The binder covered a patch of human C-X-C motif chemokine 13 where a loop and two helical stretches meet. Aromatic side chains and exposed backbone lay there beside arginines and glutamates, offering surfaces for packing, hydrogen bonding and charge pairing. All structures and outcomes described here were computed, and none was measured experimentally.

Target sequence: VLEVYYTSLRCRCVQESSVFIPRRFIDRIQILPRGNGCPRKEIIVWKKNKSIVCVDPQAEWIQRMMEVLRKRSSSTLPVPVFKRKIP

Starting minibinder, 79 residues: HHHHLYTDEEERMTLEGLEEMYREMLREVRQAGSRAEKLRLANRFLRIFNHVLNQISNPRFRREKRRLIRRAERFRRSL

This is the structural model for those sequences.
């Protein structure tokens, strides 16, 4: 393999959306840090209707939502946030 | 038929969510320690409000959308 990496080799998300998802629609938020073949952070929202949305990490609404959830990292929050170790 | 970003129920619940966020904005801005921080926070909330409201296209909500953003803008100008 050349020193130059192939683009988007191991990213989970093909496209990212900045469409707002109200908190009441969200089942869980998965945060995948950079690494394991993906050069960018990914935020995956699992909606209660079982659809899955890749959210643009730069969207201000998701940044604020994650700030609020992280600040209140307790069982009182209605939306669980988890990070999964990338194998 | 066109595919909508939201159903009618989802648009209503989205507007309810923005009302809650507006109240959060008031609390956070009032608690901020400096005018510069108050302005930064209010401008950030306004960007989010505009972004979300632009995603709601059902004309039945046009007046409510306008009321929400104008109320937020009025608050921002008062700082």
């Amino acid at each position: 393999v050349l020193e130059v990496y192939y683009t988007s080799l191991r990213c989970r998300c093909v496209q990212e959306s900045s469409v707002f998802i109200p908190r009441r629609f969200i089942d869980r938020i998965q945060i995948l840090p950079r690494g394991n073949g993906c050069p960018r952070k990914e935020i995956i929202v699992w909606k209660k209707n079982k659809s899955i949305v890749c959210v643009d990490p730069q969207a201000e609404w998701i940044q604020r939502m994650m700030e609020v959830l992280r600040k209140r990292s307790s069982s009182t929050l209605p939306v669980p946030v988890f990070k999964r170790k990338i194998p | 038929h066109h595919h909508h970003l939201y159903t009618d129920e989802e648009e209503r619940m989205t507007l309810e969510g923005l009302e809650e966020m507006y109240r959060e904005m008031l609390r956070e801005v009032r608690q901020a320690g400096s005018r510069a921080e108050k302005l930064r926070l209010a401008n950030r909330f306004l960007r989010i409000f505009n972004h979300v409201l632009n995603q709601i296209s059902n004309p039945r909500f046009r007046r409510e959308k306008r009321r929400l953003i104008r109320r937020a803008e009025r608050f921002r100008r008062s700082l």

The binder's first helix lay across target F20, R24 and F25 and reached R64. Its second helix ran from target E60, W61 and R64 to the loop at S18 to F20. This design was the initial running best. All mutations below were made in the binder.

## Design 1: positions 5 and 44

The mutations were L to W at position 5 and R to S at position 44. L5 had rested on target V19, while R44 had lain against target R64 and paired with E67. The design was a far poorer predicted binder, with no reliable placement on the target. Serine cannot keep the salt bridge, though the bulky tryptophan may also have interfered.

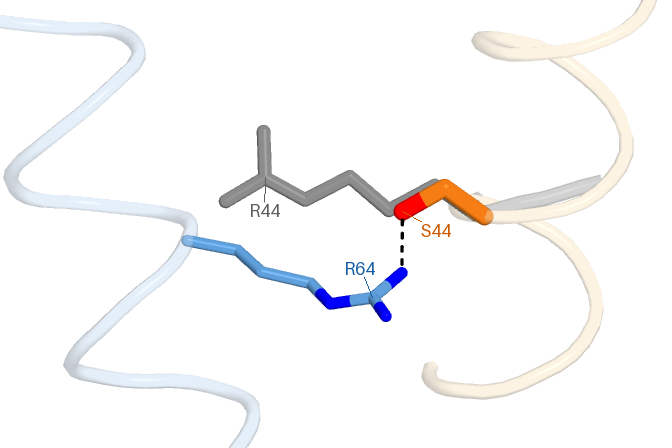
R to S at position 44 near target R64, with the old binder overlaid on the new pose, the old side chain gray, the new orange and the target blue. Here and below, any dashes link polar atoms that lie close in one sampled model; the text counts only contacts that most of the models share.

## Design 2: positions 51 and 52

H to W at position 51 came with V to M at position 52. H51 had hydrogen-bonded to the backbone of target S18, and V52 had touched target F20. The pair was expected to hurt greatly, and the binding mode became uncertain. Two enlarged neighbours may have crowded the target's loop.

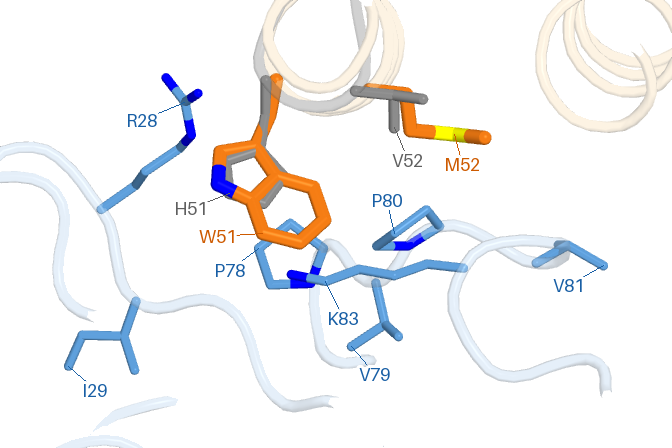
H to W at position 51 and V to M at position 52, overlaid on the new pose near target R28, I29 and P78 to V81.

## Design 3: positions 13 and 61

This design combined M to D at position 13 with F to I at position 61. M13 had leaned on target R24 and F25, whereas F61, in the third helix, had no lasting target contact. A weaker binder was expected. D13 still touched F25 and made a backbone hydrogen bond to R24. Despite some gains elsewhere, binder Y6 lost its hydrogen bond to target F20, E10 left target F25, and E24 lost its salt bridge to target R64. Aspartate may have been too short, or replacing F61 may have disturbed the fold.

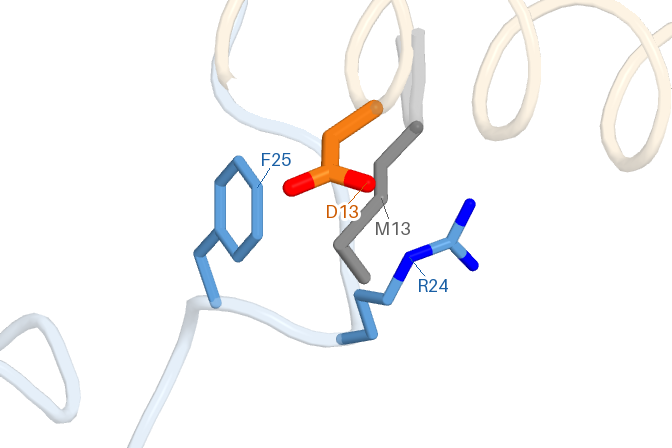
M to D at position 13, beside target R24 and F25.

## Design 4: positions 6, 47 and 48

The mutations were Y to F at position 6, R to H at position 47 and I to H at position 48. On the target, Y6 had bonded to the F20 backbone, R47 had paired with E60, and I48 had nestled among E60, W61 and R64. Together they were predicted to be very harmful, leaving no dependable pose. A hydroxyl, a positive charge and a nonpolar contact went at once, and any could have mattered.

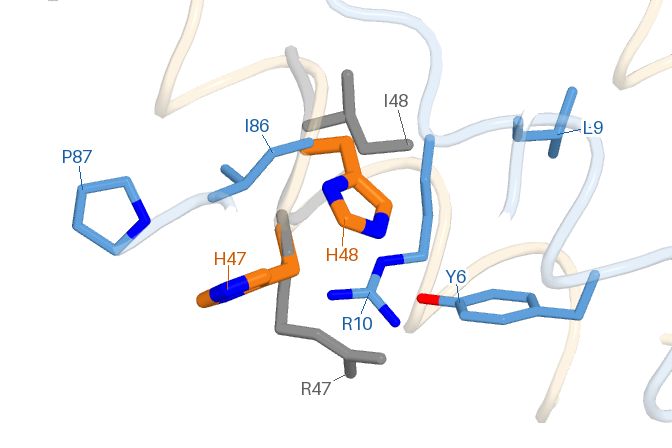
R to H at position 47 and I to H at position 48, overlaid on the new pose near target Y6, L9 and R10.

## Design 5: positions 51 and 55

H to I at position 51 accompanied Q to F at position 55. Both old residues had hydrogen-bonded to the target's backbone, H51 at S18 and Q55 at S18 and F20. The result was a much poorer predicted binder whose position was unresolved. Neither new side chain can hydrogen-bond, which probably loosened the hold on the loop.

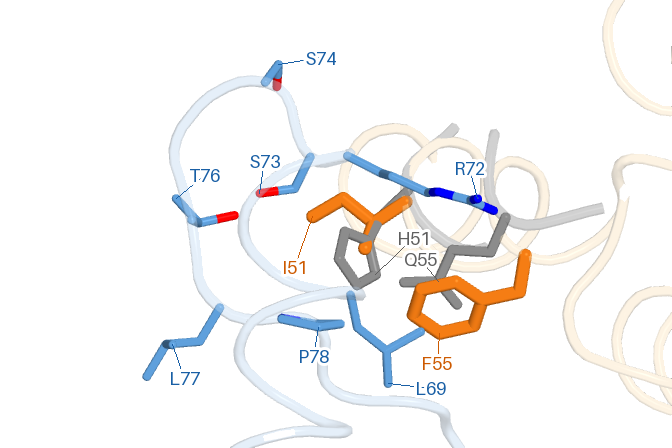
H to I at position 51 and Q to F at position 55, overlaid on the new pose near target L69, R72 and L77.

## Design 6: position 28

The sole mutation was E to Q at position 28, where glutamate had formed a salt bridge with target R64. It was expected to hurt severely, and no clear docking remained. Because glutamine keeps nearly the same shape, the missing negative charge was the likely cause.

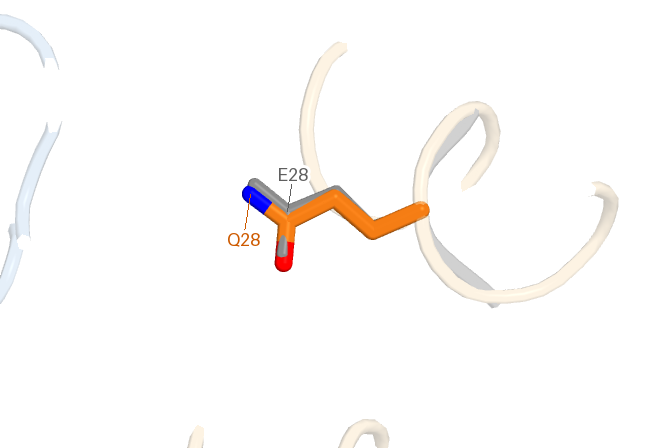
E to Q at position 28, overlaid on the new pose, with no target residue near enough to draw.

## Design 7: positions 6, 48 and 52

Y to F at position 6 was joined by I to V at position 48 and V to I at position 52. Y6 and V52 had both met target F20, and I48 had sat against target E60, W61 and R64. This was expected to be a far weaker binder, and its pose was doubtful. Chemically mild as the swaps were, the lost hydroxyl or the altered nonpolar shapes may have spoiled a close fit.

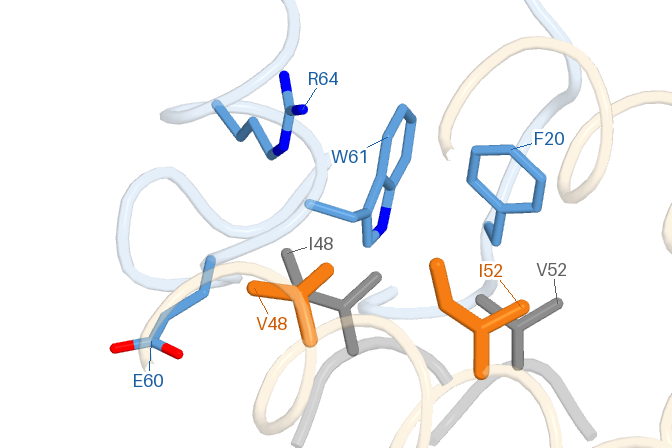
I to V at position 48 and V to I at position 52, with target F20, E60, W61 and R64.

## Design 8: positions 10, 28 and 55

The mutations were E to I at position 10, E to Y at position 28 and Q to R at position 55. The old residues had engaged target F25, R64 and the loop backbone, respectively. The combination was predicted to be highly harmful, and the binder found no settled position. Losing the charge at 28 may have sufficed, as design 6 suggested.

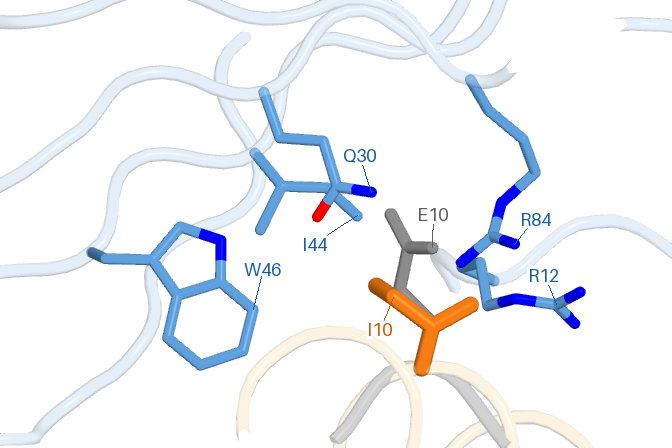
E to I at position 10, overlaid on the new pose near target Q30, I44 and W46.

## Design 9: positions 13, 51 and 56

This design made M to E at position 13, H to F at position 51 and I to Q at position 56. M13 had touched target R24 and F25, H51 had bonded to target S18, and I56 had no regular target partner. It was a slightly better predicted binder and became the running best, with all three mutations carried forward.

E13 kept methionine's contacts, reached target P22 and formed a salt bridge with R24, perhaps because glutamate combines charge with more length than aspartate. F51 gave up the hydrogen bond but lay against target S18 and W61, while Q56 stayed uninvolved. No single mutation could be credited.

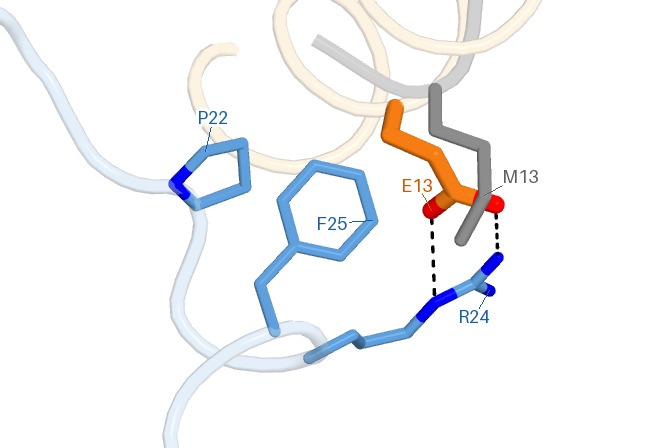
M to E at position 13, with target P22, R24 and F25.

## Design 10: positions 44, 47 and 48

R to W at position 44, R to K at position 47 and I to D at position 48 were made together. The arginines had paired with target E67 and E60, and I48 had contacted target E60, W61 and R64. A much weaker binder than the running best was expected, with no trustworthy pose. Aspartate probably suited a nonpolar site beside E60 badly, and tryptophan could not replace a salt bridge.

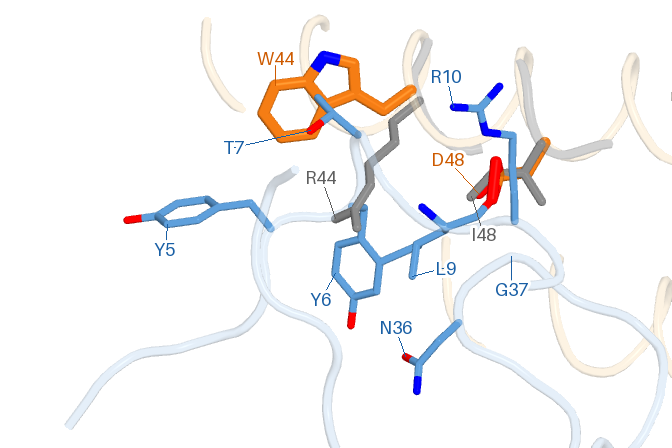
I to D at position 48 and R to W at position 44, overlaid on the new pose near target Y5, Y6, L9 and R10.

## Design 11: positions 24 and 55

The mutations were E to Q at position 24 and Q to N at position 55. In the running best, E24 had touched target V68 and paired with R72, while Q55 had bridged the backbone of target S18 and F20. They were expected to hurt badly, and the placement became unreliable. The lost charge, or an amide too short to reach the loop, could explain this.

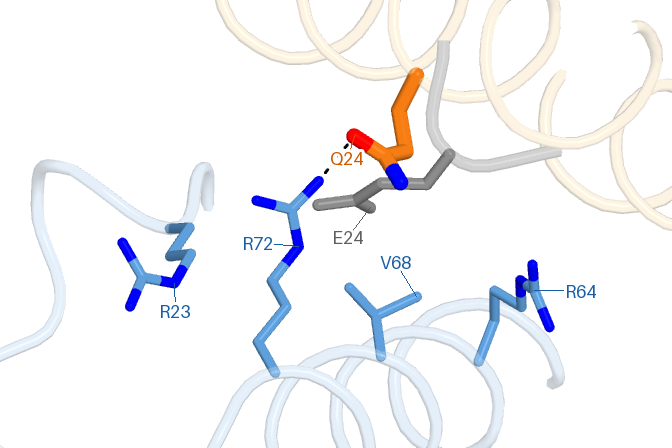
E to Q at position 24, with target R23, R64, V68 and R72.

## Design 12: positions 14 and 51

T to I at position 14 came with F to S at position 51. T14 had rested on target F20, and F51 on target S18 and W61. The design was a poorer predicted binder. The pose shifted, I14 only grazed target V19, F20 and P22, and S51 held no contact. Binder E20 also lost its salt bridge to target R23. Removing the ring plausibly left a gap, although isoleucine may have contributed.

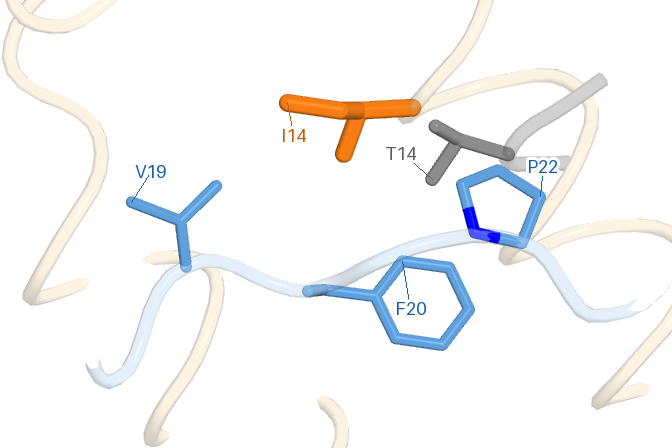
T to I at position 14, with target V19, F20 and P22.

## Design 13: positions 27 and 47

This design paired R to Y at position 27 with R to K at position 47. R27 had sat near the similarly charged target R72, and R47 had formed a salt bridge with target E60. The mutations were predicted to be strongly harmful. Y27 found no steady partner, and K47 touched E60 without a salt bridge, which binder R44 made instead. Lysine may substitute poorly here, but these modest changes did not explain so large a drop.

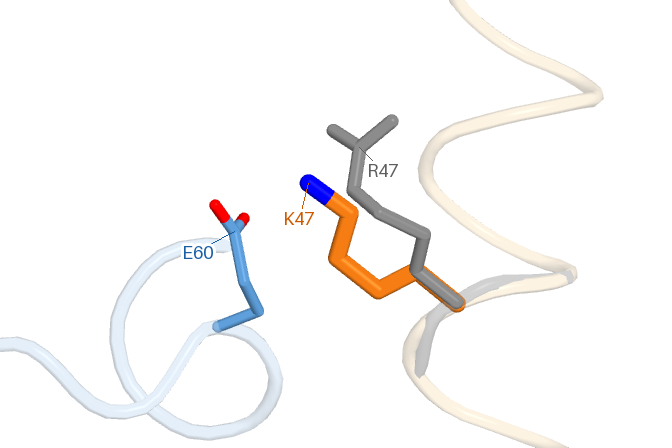
R to K at position 47, beside target E60.

## Design 14: positions 14 and 17

The mutations were T to V at position 14 and G to S at position 17, one helical turn apart. T14 had touched target F20, and G17 had made no consistent contact. The design was expected to be a stronger binder and became the running best, keeping both. V14 met target F20 and P22, S17 also reached F20, and binder E20 gained a salt bridge with target R24. Fuller packing around the F20 ring, from either mutation or both, was a likely reason.

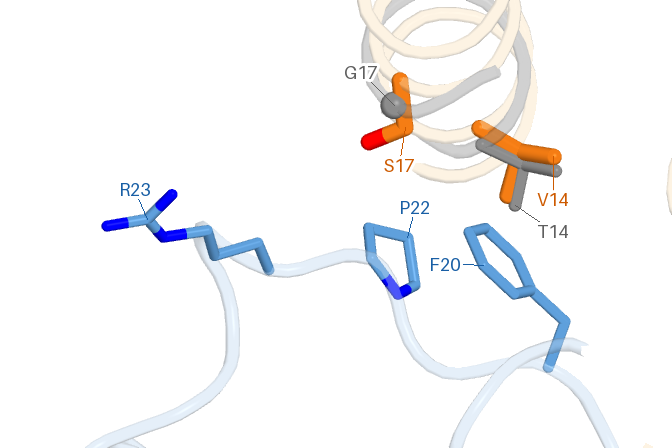
T to V at position 14 and G to S at position 17, with target F20, P22 and R23.

## Design 15: position 65

K to F at position 65 changed a third-helix residue with no persistent target contact. It was predicted to be helpful and was kept. F65 did not engage the target either, but binder L18 now touched target F20, and F45 touched target R64. The ring may have adjusted the packing between the binder's helices, though the contacts did not establish this.

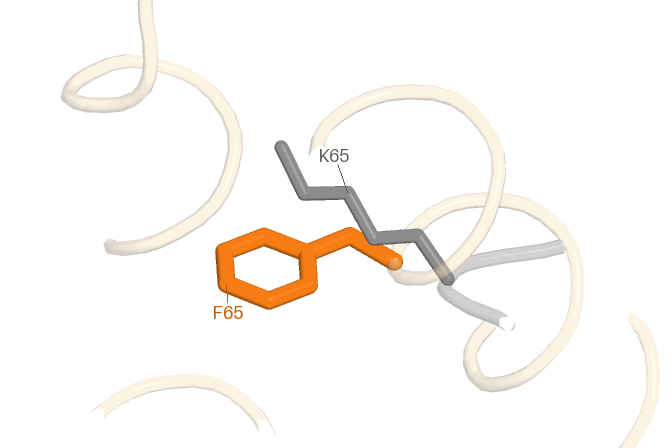
K to F at position 65, with no target residue near enough to draw.

## What the predictions favored

Design 15 was the overall best, a far better predicted binder than the start, with a confidently modelled interface. It carried E13, V14, S17, F51, Q56 and F65.

Final sequence: HHHHLYTDEEEREVLESLEEMYREMLREVRQAGSRAEKLRLANRFLRIFNFVLNQQSNPRFRREFRRLIRRAERFRRSL

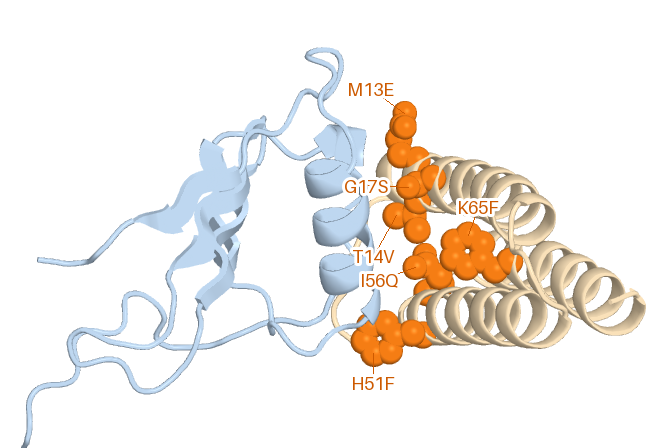
The whole final complex, with the target pale blue, the binder pale orange and side chains that differ from the start as orange spheres.

The predictions favored close, mostly nonpolar packing around target F20, supplied by binder V14, S17, L18, M21 and V52, with I48 and F51 against target W61. The target's loop backbone was served by the hydrogen-bonding side chains of binder Y6 and Q55. Around this centre, they favored opposite charges: binder E13 and E16 for target R24, E24 and E28 for target R64, and R44 and R47 for target E67 and E60. Away from the interface, phenylalanine was preferred to lysine at binder position 65.

The clearest thing to avoid was neutralizing binder E28, which alone was predicted to be very harmful. Every design replacing binder Y6, R44, R47, I48, V52 or Q55 was also a far poorer predicted binder, even with similar side chains. Those mutations always came in combination, so the predictions favored preserving the group without showing that each member was essential.